The target was the Smr domain-containing protein from Suillus placidus: MPVAIGSHERPATRAPEVPVAHVVIDPHEDPKSLRLKATQEGDRMGKCFKERNEAKARNEQQRAKELTHRGEAHRVNMMLLDKEASAKIFQENNQDRRNEVDLHGLYVSEARSYFDISVQGARDRKESSLRVIVGKT

The starting design was a 66-residue minibinder: SKEKKILEIFKDLLERLMELLKDEPELEYIVGPNGVSIPIPDSKHKKEIKKIFEETEKEIKKVKKQ

In silico complex, binder last:
Amino acid sequence: MPVAIGSHERPATRAPEVPVAHVVIDPHEDPKSLRLKATQEGDRMGKCFKERNEAKARNEQQRAKELTHRGEAHRVNMMLLDKEASAKIFQENNQDRRNEVDLHGLYVSEARSYFDISVQGARDRKESSLRVIVGKT
Amino acid sequence: SKEKKILEIFKDLLERLMELLKDEPELEYIVGPNGVSIPIPDSKHKKEIKKIFEETEKEIKKVKKQ
Repeated sequence: MPVAIGSHERPATRAPEVPVAHVVIDPHEDPKSLRLKATQEGDRMGKCFKERNEAKARNEQQRAKELTHRGEAHRVNMMLLDKEASAKIFQENNQDRRNEVDLHGLYVSEARSYFDISVQGARDRKESSLRVIVGKT
Repeated sequence: SKEKKILEIFKDLLERLMELLKDEPELEYIVGPNGVSIPIPDSKHKKEIKKIFEETEKEIKKVKKQ
């Protein structure tokens, strides 16, 4: 419709945005760097979902759909970065220790998960108790 | 089962301590079949930690009495 085109001389569509790049994790990257990258992906995810809500308010269905997919891709990147960071933190904290688990530096959800694994390991080894270390995020 | 309920109580204790101590030095404590215990805590949150452990012991006792 020419009238519709004339009434929105700003482009009706933006140039296609570059797809969200899949994160590539350097296996030697330290946990602090991974946590920082995860935070950055979380910020980008939040921006995408905010813009999606604005697009929905303007009844811009296709743009809202694209922003949802971009936000979800950032969420996946964030989760992968945090998963690798938590694995490195747990491994560094718990190298050759018996009857204990050191959970410092982990988020609560990560700590709960590693605690479950550690309790089951202690039971399999028939250990009577488990010393738990927390603090310092 | 009782064992699963007690495990959830241990995880809730862990979560409460992590929230309390997120900006504090490390704290050590013990979980096991006799419940939970802590050496006298070396923390400015001593009262809060003591209360958390007392409440946790109450919950464990409730489960064991079922």

The site combined a target helix, bearing V108, A111, R112, F115, D116 and V119, with a neighboring strand running from R131 to V134. The binder's first helix laid L7, F10, L14 and M18 against this surface, while its E8, D12 and E15 paired with target R112 and its K11 with target D116. Binder residues 27 to 31 formed a strand that was hydrogen-bonded alongside the target's.

All structures and changes in binding described here were computed, not observed in experiments. Each round mutated the best design so far, called the baseline, and mutation positions always refer to the binder.

## Round 1

After E to R at position 8, L to S at 14 and P to V at 33, predicted affinity was much lower. No reliable complex emerged, so the explanation rests on the old contacts. Binder E8 had paired with target R112, which an arginine would probably repel. Binder L14 had nestled against target L103, A111 and F115, a greasy patch ill suited to a small, polar serine.

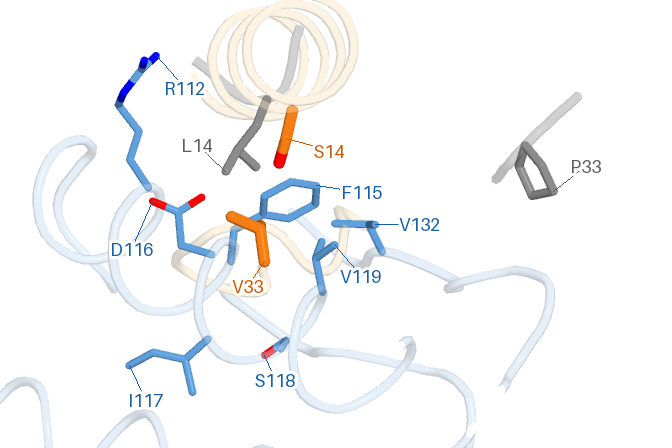
L to S at 14 and P to V at 33, overlaid on the earlier pose with target R112, F115 and V132; old side chains are gray, new ones orange and target residues blue. Here and below, any dashes link polar atoms that lie close in one sampled model; the description keeps to bonds found in a majority of the models.

## Round 2

K to P at position 22, P to E at 25 and E to K at 26 were a predicted gain for binding, and this variant became the baseline. All lay in the loop before the binder's strand. Binder E26 had hydrogen-bonded to target H104 but sat near the acidic D102; lysine rested against H104 and plausibly relieved that repulsion. Binder L14 and L21 also gained contact with target V134, although positions 22 and 24 lost backbone bonds to the target.

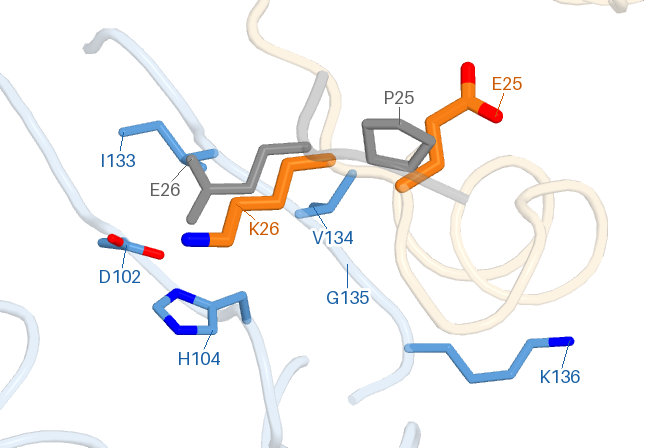
E to K at 26 and P to E at 25, with target D102, H104 and K136.

## Round 3

L to N at position 7, F to Y at 10 and Y to K at 29 made the binder far inferior to the baseline in the model. The pose shifted, and binder residue 10 moved from target F115 to V108 and V134. Binder N7 and K29 no longer held the target, suggesting that polar side chains could not replace the old packing on target F115, V119, V132 and V134.

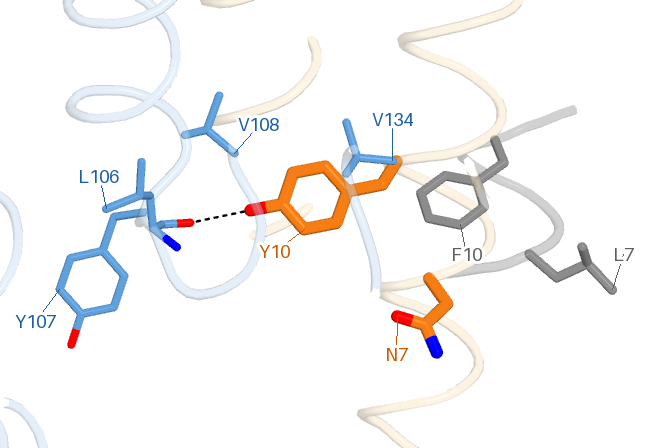
F to Y at 10 and L to N at 7, with the old binder overlaid on the new pose beside target V108 and V134.

## Round 4

After F to L at position 10, L to A at 27 and Y to F at 29, predicted affinity was higher, and all three were carried forward. Binder L10 still met target F115, and A27 kept the backbone bond to target V134. Lacking tyrosine's hydroxyl, binder F29 lay against target F115 and V132 rather than V132 and V134. It may have suited this nonpolar surface better, though its contribution was not isolated.

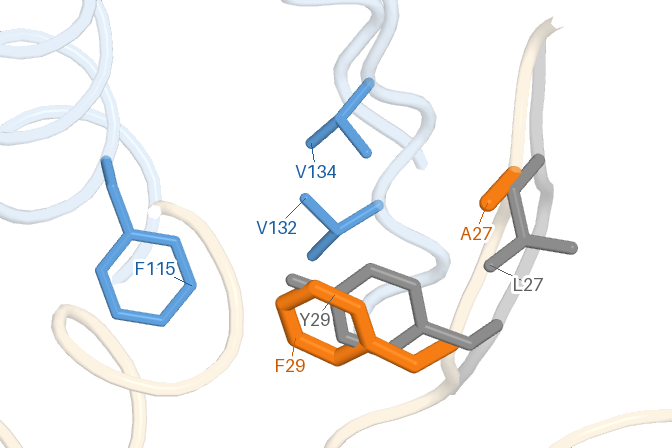
Y to F at 29 and L to A at 27, with target F115, V132 and V134.

## Round 5

L to Y at position 7, E to T at 28 and I to V at 30 made little computed difference to binding, so the baseline stood. Binder Y7 kept contact with target V119 and added a hydrogen bond to R123. Binder T28 gave up the salt bridge to target R131 and contact with I133, while V30 still touched R131. Gain and loss may have cancelled.

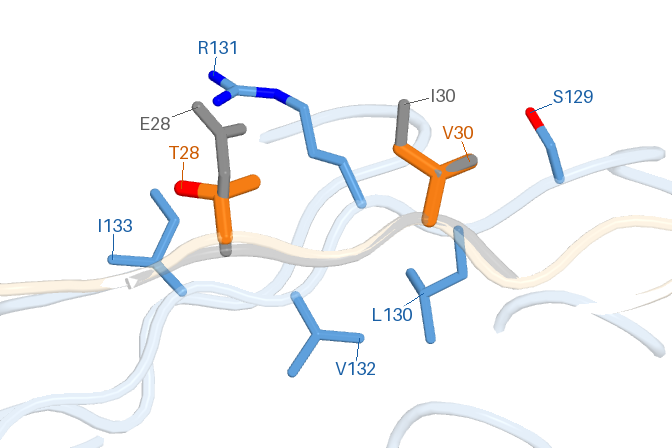
E to T at 28 and I to V at 30, with target R131 and I133.

## Round 6

With L to Y at position 17, E to M at 19 and V to H at 31, the binder was predicted to fall far below the baseline. Binder L17 had rested on target V134, which the bulkier tyrosine only grazed. Binder H31 kept the backbone bond to target L130 but lost contact with F115, and position 19 had hardly participated. These modest changes did not fully explain so large a drop.

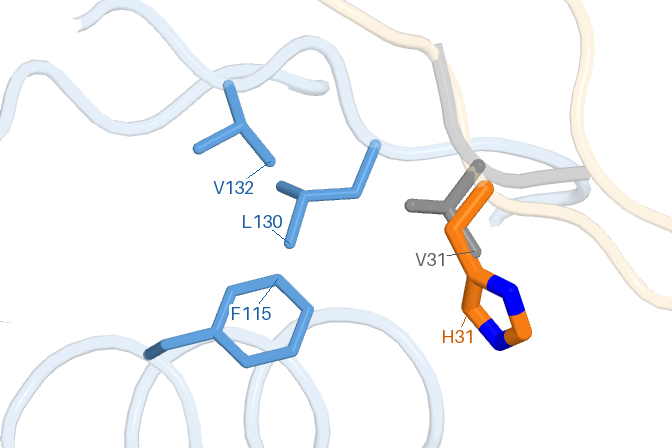
V to H at 31, with target F115, L130 and V132.

## Round 7

After M to E at position 18, A to Y at 27 and P to H at 33, modelled affinity fell sharply. The binder could not be placed with confidence. Its M18 had lain among target V108, A111 and V134, where burying a glutamate's charge would probably be costly, although the other mutations may have contributed.

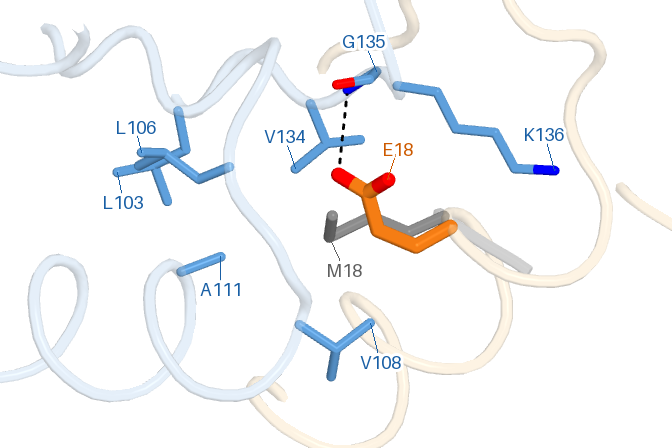
M to E at 18, with target V108, A111 and V134.

## Round 8

M to L at position 18, L to F at 21 and F to M at 29 were a large predicted loss for binding. The branched binder L18 touched target V108, V134 and G135 but no longer A111, and F21 lost a backbone hydrogen bond to target K136. Binder M29 kept phenylalanine's partners. Since every replacement was hydrophobic, shape presumably mattered here.

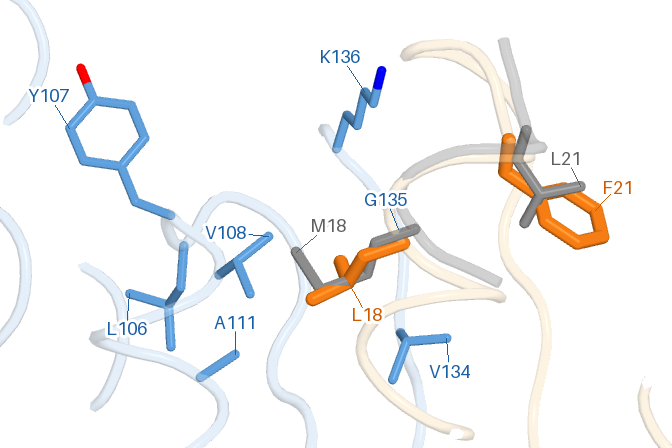
M to L at 18 and L to F at 21, with target V108, A111, V134 and K136.

## Round 9

E to Q at position 8, E to R at 24 and F to S at 29 left the binder far behind the baseline in predicted binding. Its placement became uncertain. Glutamine lacked the charge that binder E8 had offered target R112, and serine was probably too small and polar to cover target F115 and V132.

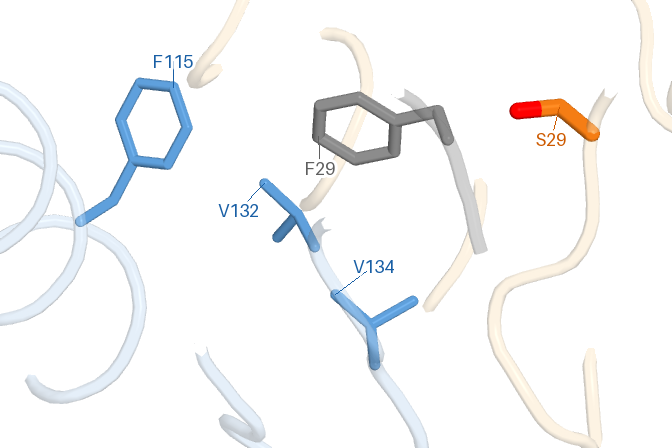
F to S at 29, overlaid on the earlier pose with target F115, V132 and V134.

## Round 10

After L to W at position 10, D to E at 23 and F to M at 29, predicted affinity was lower. Binder W10 reached target V119 as well as F115, but E23 lost the salt bridge to target K136 and a backbone pairing with T137. Binder M29 again kept the old contacts, though a flexible chain may have fitted less snugly than a ring.

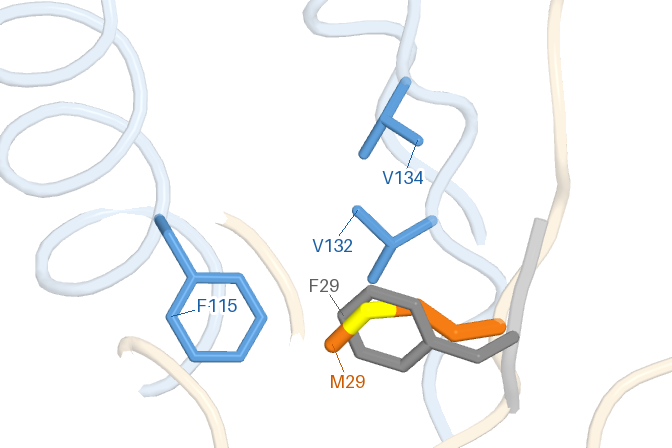
F to M at 29, with target F115, V132 and V134.

## Round 11

E to Y at position 3, K to E at 11 and D to H at 23 amounted to a computed loss for binding. Binder E11 gained a salt bridge to target R112 but now faced the like charge of D116, lysine's former partner. Binder Y3 and H23 gave up salt bridges to target R123 and K136, respectively. Poorer charge matching was a likely cause.

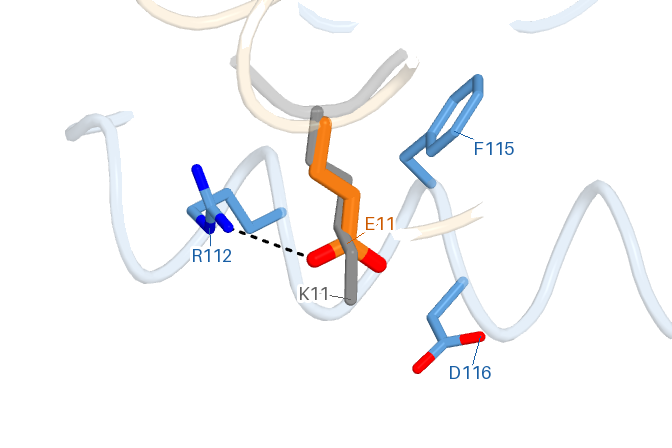
K to E at 11, with target R112, F115 and D116.

## Round 12

L to F at position 7, E to Q at 28 and F to N at 29 made the binder far weaker than the baseline in the prediction. No dependable binding mode was found. Asparagine presumably suited target F115 and V132 poorly, and glutamine could not preserve binder E28's salt bridge with target R131.

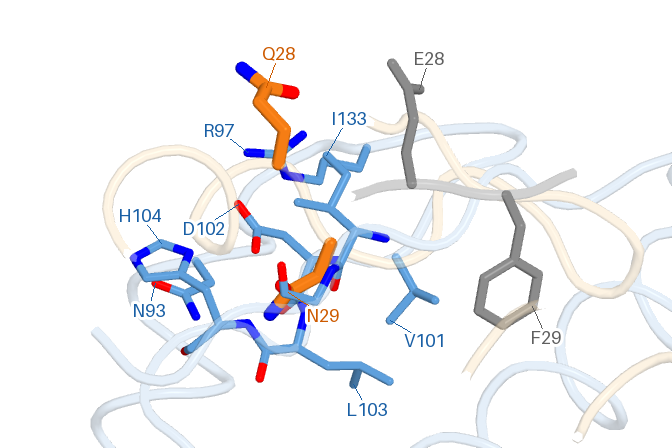
F to N at 29 and E to Q at 28, overlaid on the earlier pose with target L103, H104, I133 and V134.

## Round 13

After K to R at position 11, D to K at 12 and E to Q at 28, expected affinity dropped. Binder R11 still paired with target D116 but brought its positive charge close to R112, while K12 abandoned aspartate's salt bridge to that arginine. Binder Q28 held target R131 by a hydrogen bond in place of a salt bridge. The added positive charge probably suited these arginines poorly.

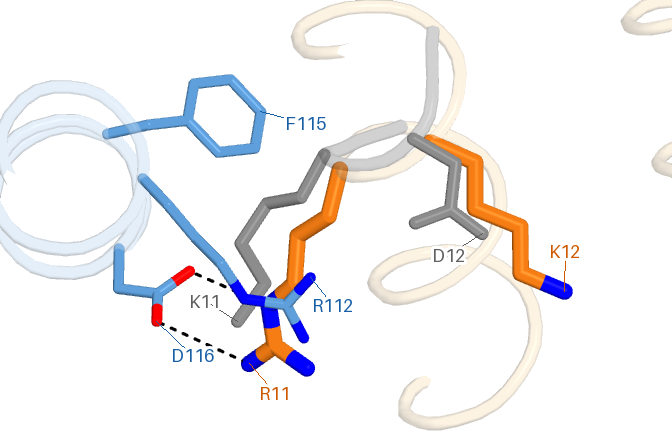
K to R at 11 and D to K at 12, with target R112 and D116.

## Round 14

K to P at position 11, E to W at 28 and I to Q at 30 were a predicted setback for binding. Binder Q30 gained a hydrogen bond to target S129, but P11 and W28 lost the salt bridges to target D116 and R131. Proline may also have distorted the binder's helix, since its L7 and E8 lost contact with target V119 and R112, respectively.

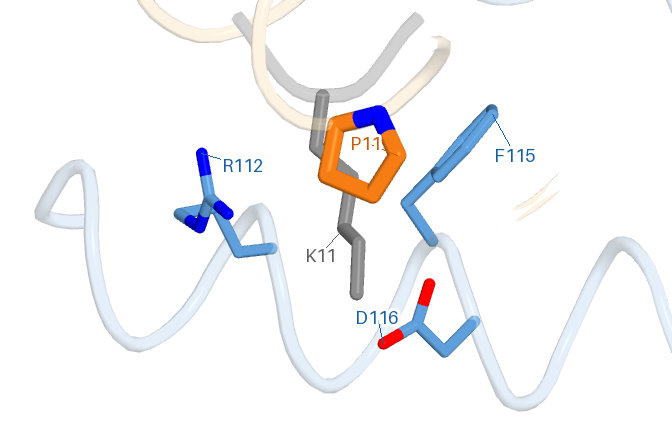
K to P at 11, with target R112, F115 and D116.

## Round 15

With K to R at position 26, F to V at 29 and V to P at 31, the modelled binder was far inferior to the baseline. No credible pose remained to inspect. Binder K26 had rested on target H104 and I133. Valine might have been too short to span target F115 and V132, and proline lacked the backbone NH used in strand pairing, but these effects could not be separated.

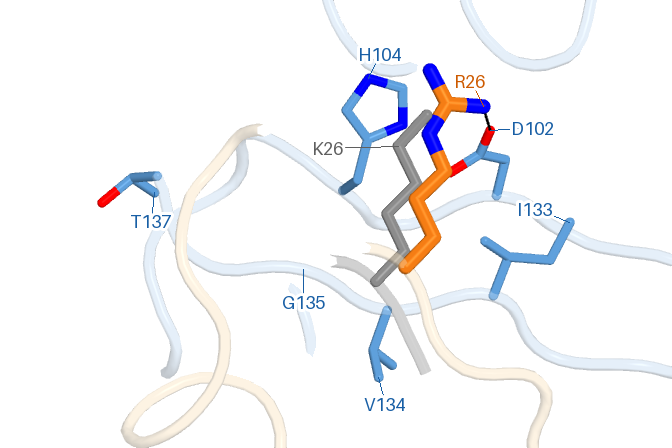
K to R at 26, with target H104 and I133.

## Round 16

After V to P at position 31, I to G at 38 and E to K at 54, predicted affinity was higher, and the mutations were kept. The contacts did not explain this. Binder P31 lost the packing on target F115 and the backbone bond to L130, while positions 38 and 54 made no lasting target contact before or after. Proline at 31 was evidently tolerable here, which pointed suspicion in round 15 toward position 26 or 29.

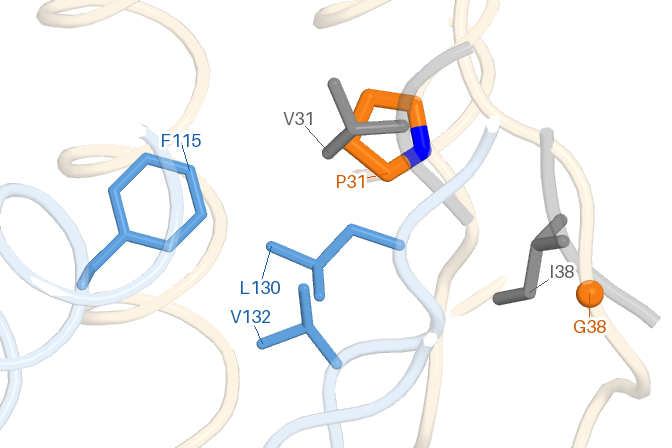
V to P at 31 and I to G at 38, with target F115, L130 and V132.

## The resulting design

The best design combined the mutations of rounds 2, 4 and 16, had a confidently modelled interface and was predicted to bind far better than the start: SKEKKILEILKDLLERLMELLPDEEKAEFIPGPNGVSGPIPDSKHKKEIKKIFKETEKEIKKVKKQ

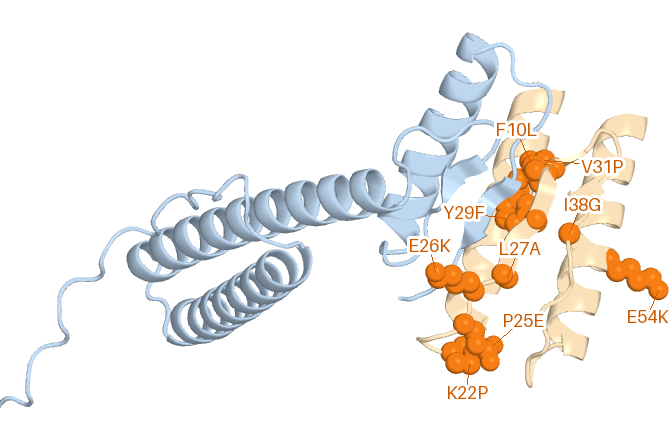
The final complex, with the target pale blue, the binder pale orange and side chains that differ from the start as orange spheres.

## What the target wants

Because mutations came in groups, preferences at single positions remain inferences. The predictions favored a hydrophobic center, with binder L10, L14, L17, M18 and F29 covering target V108, A111, F115, V132 and V134, and L7 or perhaps tyrosine meeting V119. Backbone bonds from binder positions 27 and 29 paired the strands.

Around that center, they favored matched charges: acidic binder residues at 8, 12 and 15 for target R112, at 3 for R123 and, less strictly, at 28 for R131. Lysine suited position 11, opposite target D116, and position 26, beside target H104, while aspartate at 23 held the target's end at T137.

The changes to avoid, by these predictions, were polar or charged side chains at binder positions 14, 18 and 29, positive charge facing target R112, and proline within the first helix. Hydrophobicity alone did not seem enough, since every variant that replaced M18 or F29 was predicted to bind less well, even when the replacement was nonpolar.